# Shaping a minibinder against a bacterial sulfotransferase domain

A tryptophan in a loop, flanked by a leucine and a lysine, is the landmark of this site on the target, a bacterial sulfotransferase domain-containing protein. Facing it is a helical minibinder of 81 residues.

Target sequence: MFFPNNQLFIHIPKTGGTSLEFAICSKYFYEKNDQEESEKAYREFIAQNGFKNLDRKKIEEMSYERFTINGHYRNLKKGQGGHPHSFISDYAEFLDINDYEKFVVLRNPFDQVVSLYNQIRKQVEISSLDDFILCNDKHNIEKYRHYIDQYAFTHIDGVLSVDKVFVFDRYHEAQDYVENIFDIQIDRSLRLWKTEYTEETISESSKIYFEDMYSQSIELYSQFI

Starting binder: SDVEEDLKELKEALSLLSSVSVSELSNETAVKILQVLLKNLGRMKAKELRDILERFEARKGRNREVSFLVNFAYYAFFDNH

Here is the predicted structure of the unmutated complex.
């Protein structure tokens, strides 16, 4: 997500990123009680996030009545460098990413996949955690690859292409960064997308399969813990 | 535990929503309910949350805080996942 002060948040799912986005967006919309101020905040947000190389006609089709994060992302096309869960390489297709300070929150990839499984199984029936990981269910890890591959989120041609790397294990450091760079106070009691731990455990075969498939993300995470 | 407290708050919010009209809530109470829903997005089914947010749609034009929280809940649940 684009933010003021030339900040670009690479939002890897299941890493607490939605709570950070809420805190930042609240500064520009929640603390402003006037529609004129909200529209000004929206215009400043767009100007600071650098709609460079974007279709000017698409920007002008955005409505102030629809000034929400959803309205913003509709004009940037979902899954095409403007979607909240876009790779750094997706952003690089339509932005000069060197104009932005890029920050990310990583998570233990095993904890991330369990968190994703627990979220998905509330919406659709999945046989088990192991069947999800081993791709033995029609709803399986491969269908969600774009949400789990933390290495792909952060690298261009094998090069780490983000500037500030935080870890979920020390989430308060990401919150401190956001508080400092955006001059806000985060309500740290408000944690969005809390995921319950399953009683299911990852089998040895699932662990081996996952380690083989996501070895680069596991190595990346280990460098920053 | 934080989980037990969050679920208690969710049950209390849902119970209140079943007993009173959203239009009769104070803006302060509406904001508190929406914040409880945001804490518990991962524990809700899509239809349940959509039905609740649609009840709050009529209030969006009356209070900016309610409008922001409703719009962000749609983002966080339906467009982010």
């Amino acid at each position: 997500m684009f933010f003021p002060n030339n900040q670009l948040f690479i939002h890897i799912p299941k890493t607490g990123g939605t709570s950070l986005e809420f805190a930042i967006c609240s500064k520009y919309f929640y603390e402003k009680n006037d529609q004129e101020e909200s529209e000004k905040a929206y215009r400043e947000f767009i100007a600071q996030n650098g709609f460079k190389n974007l279709d000017r006609k698409k920007i002008e089709e955005m409505s102030y009545e629809r000034f929400t994060i959803n309205g913003h992302y509709r004009n940037l096309k979902k899954g095409q460098g403007g979607h909240p869960h876009s790779f750094i390489s997706d952003y690089a297709e339509f932005l000069d990413i060197n104009d932005y300070e890029k920050f990310v929150v990583l998570r233990n990839p095993f904890d991330q996949v369990v968190s994703l499984y627990n979220q998905i199984r509330k919406q659709v029936e999945i046989s088990s955690l192991d069947d999800f990981i081993l791709c033995n269910d029609k709803h399986n890890i491969e269908k969600y690859r774009h949400y789990i591959d933390q290495y792909a989120f952060t690298h261009i041609d094998g090069v780490l292409s983000v500037d500030k790397v935080f870890v979920f294990d020390r989430y308060h450091e990401a919150q401190d960064y956001v508080e400092n760079i955006f001059d806000i106070q985060i309500d740290r009691s408000l944690r969005l997308w809390k995921t319950e731990y399953t009683e299911e455990t990852i089998s040895e075969s699932s662990k081996i399969y996952f380690e083989d498939m996501y070895s680069q993300s596991i190595e990346l995470y280990s460098q920053f813990i | 535990s934080d989980v037990e407290e969050d679920l208690k708050e969710l049950k209390e919010a849902l119970s209140l929503l079943s007993s009173v009209s959203v239009s009769e809530l104070s803006n302060e109470t509406a904001v508190k309910i929406l914040q409880v829903l945001l804490k518990n997005l991962g524990r809700m089914k899509a239809k349940e949350l959509r039905d609740i947010l649609e009840r709050f749609e009529a209030r969006k034009g009356r209070n900016r805080e309610v409008s922001f929280l409703v719009n962000f809940a749609y983002y966080a649940f339906f467009d982010n996942h």

Every structure and outcome here comes from prediction, and none has been measured. Each design makes one or two swaps in the running best, initially the starting binder, and is compared with it.

## F68Y

F68Y, in binder helix 4, is predicted to be severely damaging. The phenylalanine rests against target F22, C25, S26, F29 and Y30, whereas the tyrosine variant cannot be placed reliably. This largely nonpolar pocket may have no room or partner for a hydroxyl.

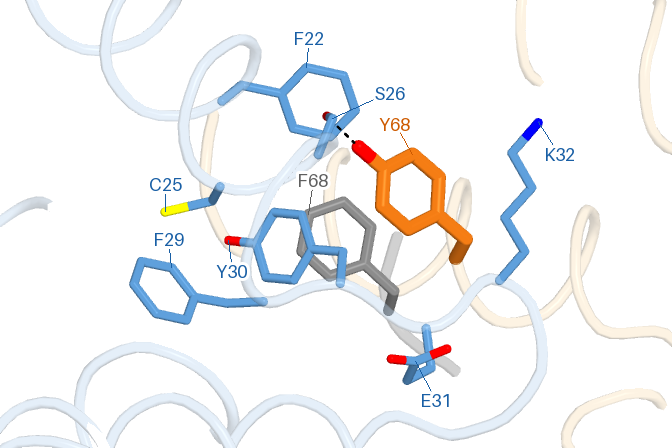
F68Y, with the old side chain gray, the new one orange, and target residues including F22, F29 and Y30 blue. These views use one predicted model apiece and draw its polar contacts as dashes; only those that persist from model to model count as bonds in the text.

## H81F

At the binder's C-terminus, H81F is predicted to be highly advantageous. Histidine makes no lasting contact, while phenylalanine reaches target Y144, probably because a nonpolar ring is easier to bury. Binder R64 also gains a hydrogen bond to the backbone of target K32. This design becomes the running best.

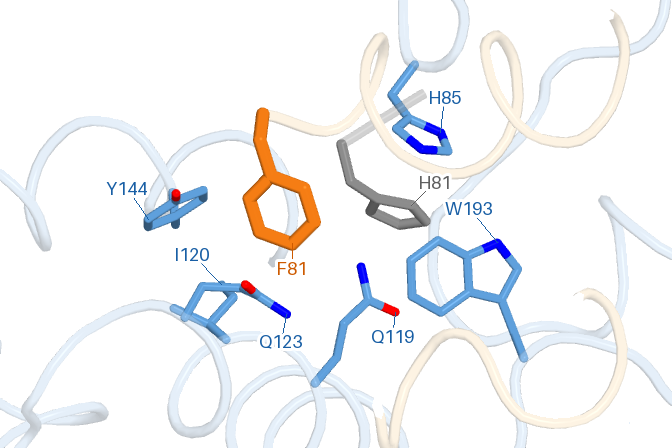
H81F among target Q119, Q123, Y144 and W193.

## V3D+D79Y

Together, V3D and D79Y are predicted to be advantageous. In helix 1, D3 meets target Y197, where valine had no steady partner. In helix 4, Y79 gives up the aspartate's salt bridge to target R74, keeps target P84 and adds target F51. Aromatic packing may outweigh the lost charge pair, but the pose shifts and neither swap is tested alone. Both are carried forward.

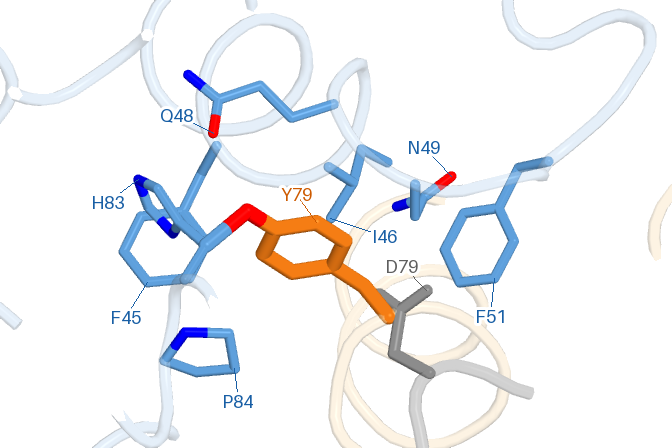
D79Y near target F51, H83 and P84.

## Q35K

The helix 2 swap Q35K is predicted to be advantageous and joins the running best. Glutamine has no steady contact and lysine only grazes target L190, which explains little. The benefit may be indirect, since binder L38 and F72 now reach target L192, and binder Y74 meets target R56.

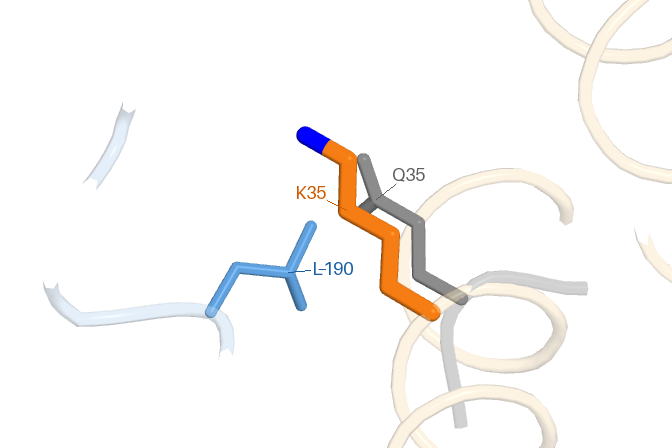
Q35K beside target L190.

## K39D+R64F

Combining K39D with R64F is predicted to be strongly damaging. In helix 2, D39 preserves the lysine's contact with target L190 and its backbone bond to target K194. In helix 4, F64 lies against target Q35 and E39 but cannot replace the arginine's hydrogen bonds to target S38 and the backbone of Y30 and K32. Either that loss or the charge reversal at binder position 39 could be responsible, and neither swap is kept.

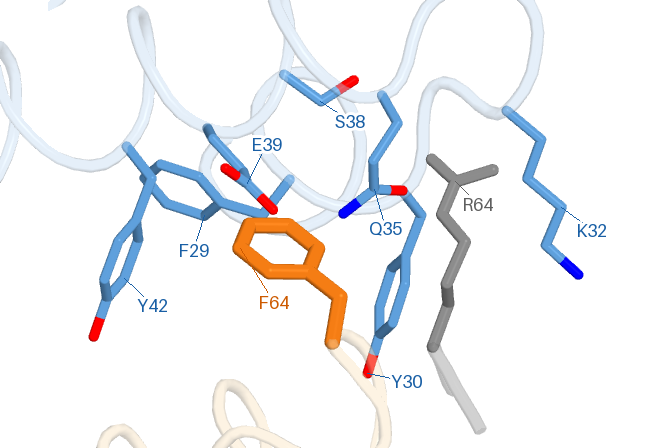
R64F with target Y30, K32, Q35, S38 and E39.

## G42E

G42E, in the loop after binder helix 2, is predicted to be damaging. Glycine bonds backbone to backbone with target K194. Glutamate forms a salt bridge with that lysine and touches target W193 and E196, but the pose moves, and binder L38 and K39 lose their main-chain pairing with target W193 and K194. A side chain here seems to disturb the close fit of the backbones.

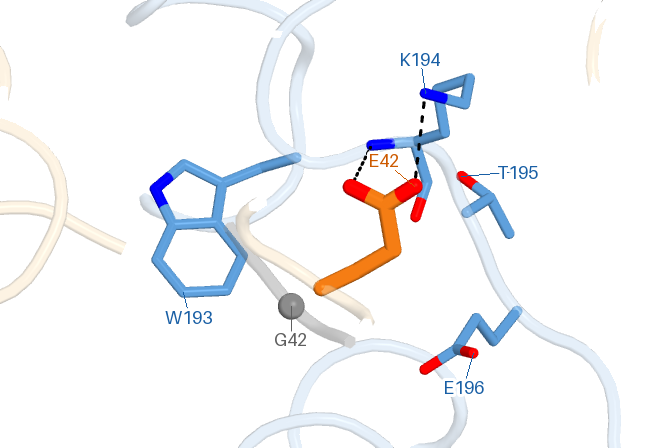
G42E alongside target W193, K194, T195 and E196.

## F68Q

The prediction for F68Q is severely damaging. In the running best, the ring contacts target F22, C25, S26, F29, Y30 and Y42; with glutamine, no dependable arrangement emerges. A flexible polar amide is probably a poor match for these aromatic walls.

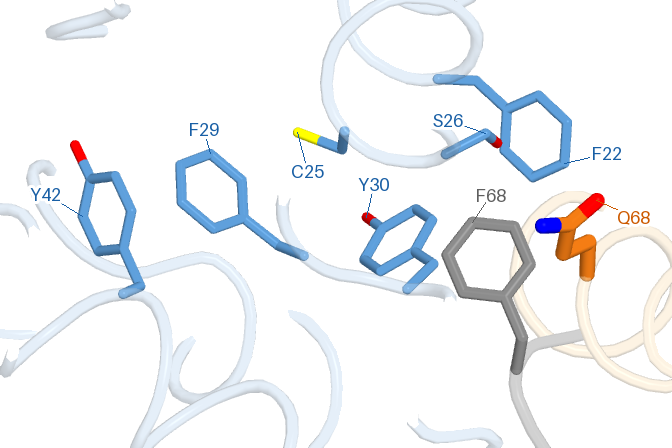
F68Q amid target F22, C25, S26, F29, Y30 and Y42.

## L41W

Enlarging a binder loop residue with L41W is predicted to be very damaging. Both side chains lean on target W193, but with tryptophan, binder L38 loses target F22 and L192, and binder F72 also loses L192. The bulky indole may wedge this neighbouring hydrophobic cluster apart.

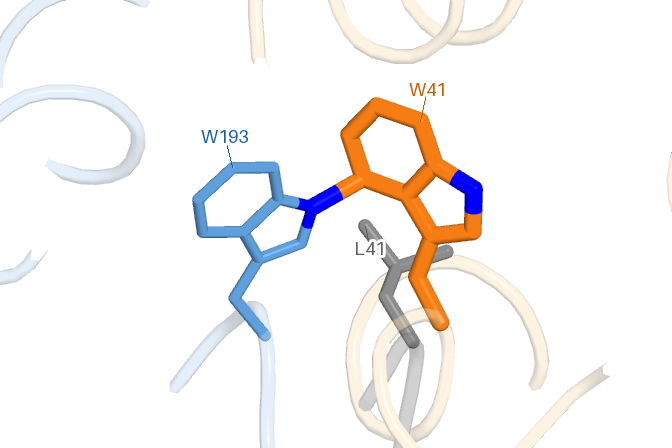
L41W next to target W193.

## L38F

In helix 2, L38F is predicted to be strongly damaging. Phenylalanine retains the leucine's contacts with target F22 and L192 and its backbone bond to target W193. However, binder F72 parts from target L192, and binder Y79 from target L54. The larger ring plausibly keeps its own place at its neighbours' expense.

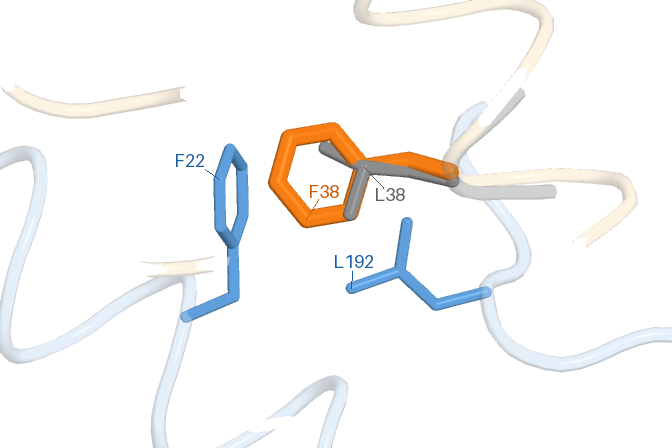
L38F with target F22 and L192.

## L38F+E54W

The pair L38F+E54W is predicted to be heavily damaging. In helix 3, W54 lies against target R56 and E60, where glutamate had no regular partner, but binder Y74 and R50 lose those same residues. Binder F72 again loses target L192. Since L38F alone carries a large predicted penalty, this design shows only that E54W does not rescue it.

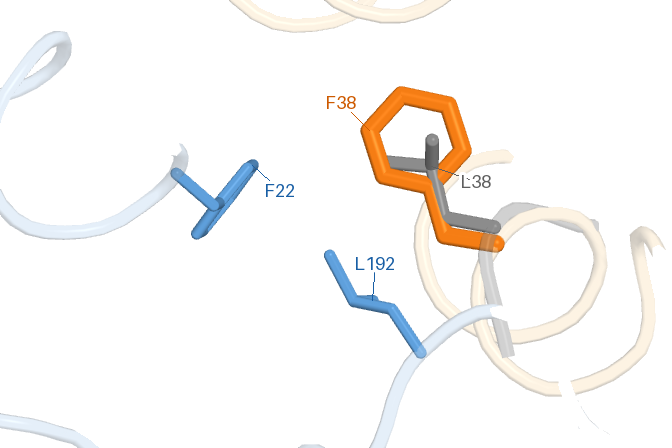
L38F in the double swap, beside target F22 and L192.

## E54R+F72N

E54R+F72N is predicted to be severely damaging, leaving no trustworthy pose. Binder E54 has no steady contact to lose, whereas F72, in helix 4, touches target T18, E21, F22, C25 and L192. Replacing that ring with a small amide is the likelier cause, although the swaps are not separated.

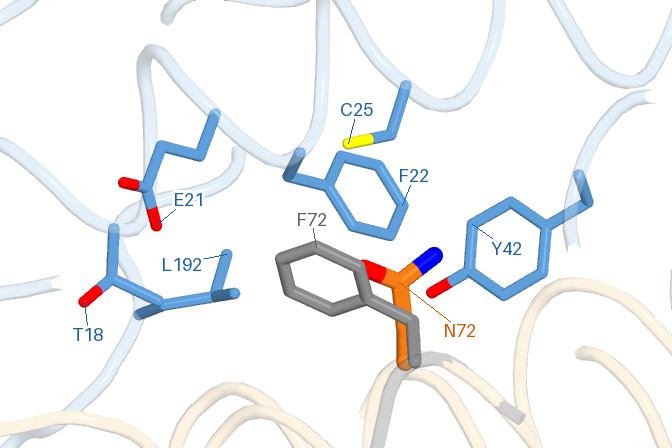
F72N, overlaid on the earlier design's pose, with target T18, E21, F22, C25 and L192.

## N71K

N71K, in helix 4, is predicted to be tolerated, with essentially no change. Lysine stays against target Y42, while binder positions 71 and 67 both lose hydrogen bonds to target E39. Those bonds may contribute little, or the new positive charge may compensate. The running best keeps asparagine.

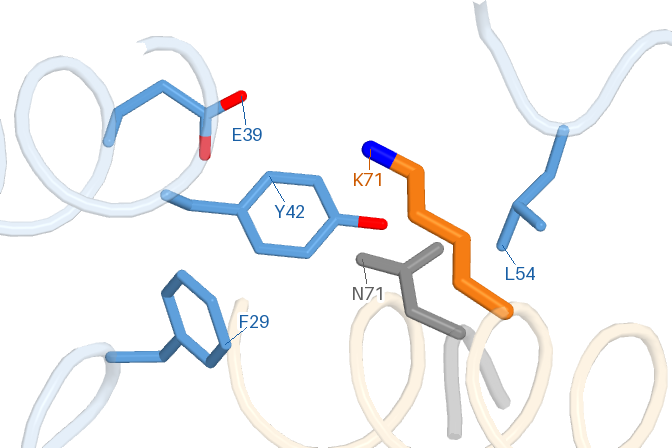
N71K near target F29, E39, Y42 and L54.

## F81Q

Changing the binder's terminal residue with F81Q is predicted to be damaging. In the running best, F81 nestles among target Y64, F67, Q119, Q123 and W193, and its backbone bonds to target H85. Glutamine merely brushes target Y64, Q119, Y147 and W193. As with histidine, a more polar side chain appears to fill this recess less well.

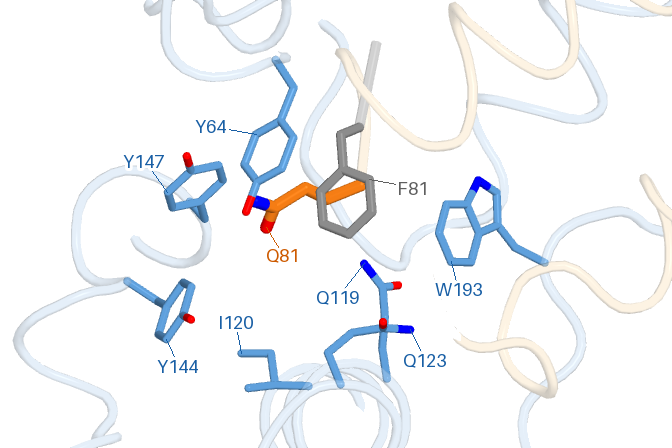
F81Q among target Y64, Q119, Q123, Y147 and W193.

## G42I+Y79I

Made together, G42I and Y79I are predicted to be very damaging. Binder I42 touches target Q119, W193 and K194 but forfeits the glycine's backbone pairing with K194. Binder I79 keeps target P84 and trades target F51 and L54 for H85. The pose shifts and, as with G42E, binder L38 loses its backbone bond to target W193. Loop crowding and the missing ring may both contribute.

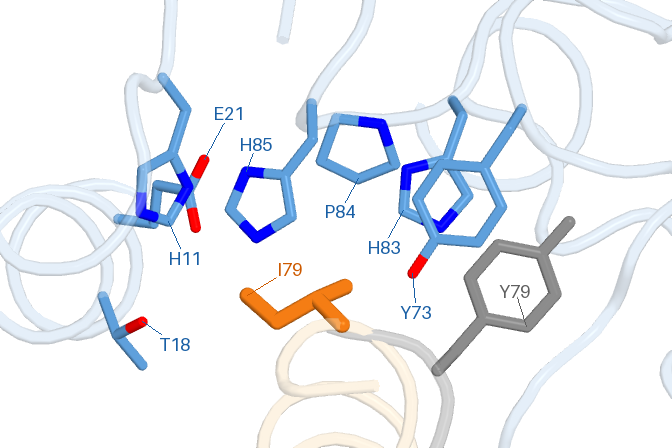
Y79I, with the old binder overlaid on the new pose, near target H83, P84 and H85.

## F68V

F68V is predicted to be strongly damaging. Of the ring's partners, valine retains only target Y30; the binder shifts, and its L38 leaves target F22 and L192. Nonpolar character alone seems insufficient when the side chain is too short to span the pocket.

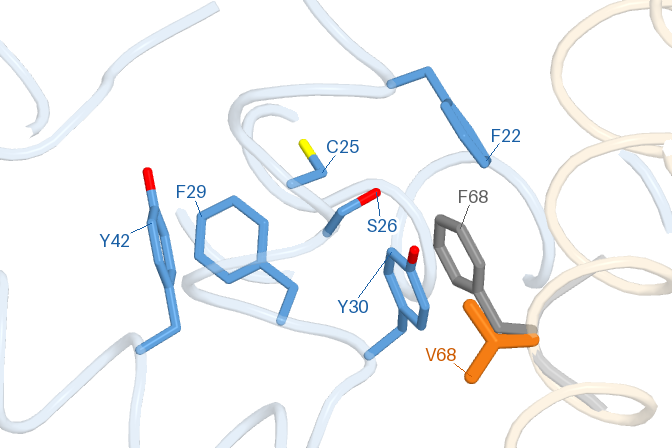
F68V with target F22, C25, S26, F29, Y30 and Y42.

## F68E

Introducing a charge through F68E is predicted to be severely damaging. The ring's packing from target F22 to Y42 gives way to a complex that cannot be modelled with confidence. Burying a carboxylate among these aromatic residues would probably be costly.

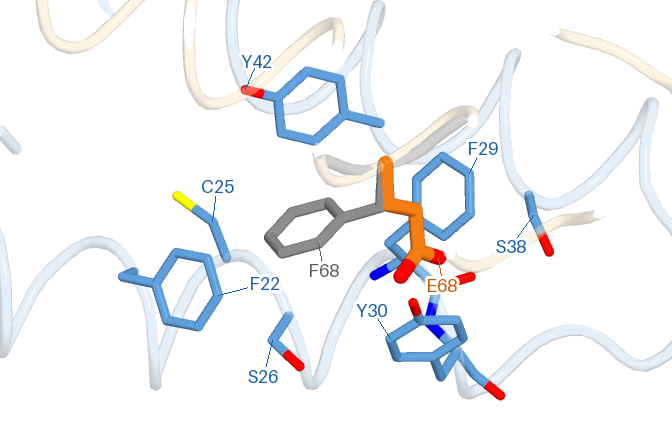
F68E, overlaid on the earlier design's pose, amid target F22, F29, Y30 and Y42.

## V3D+Q35K+D79Y+H81F

The overall best design carries V3D+Q35K+D79Y+H81F. This set is predicted to be highly advantageous relative to the start, and its interface is modelled with confidence.

Final binder: SDDEEDLKELKEALSLLSSVSVSELSNETAVKILKVLLKNLGRMKAKELRDILERFEARKGRNREVSFLVNFAYYAFFYNF

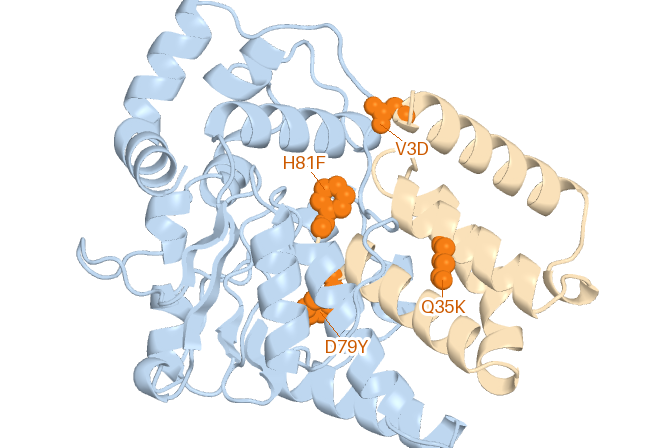
The whole final complex, with the target pale blue, the binder pale orange, and the side chains of V3D+Q35K+D79Y+H81F as orange spheres.

## What this target wants from a binder

The predictions favor an aromatic face on binder helix 4. Position 68 needs phenylalanine in the pocket around target F22 and Y30, with tyrosine, glutamine, valine and glutamate all faring far worse. Binder F72 and Y79 extend this face, though their swaps are seen only in pairs, and the terminal position 81 prefers phenylalanine to histidine or glutamine.

Along the target loop bearing W193, the models favor a close fit: leucines at binder positions 38 and 41, glycine at 42, and lysine nearby at 35. Binder R64 supplies hydrogen bonds that are probably worth keeping, while position 71 accepts asparagine or lysine.

The swaps to avoid are those that add bulk against this loop or put polar groups into the aromatic pockets. A new contact can come with weaker predicted binding when neighbouring residues lose theirs.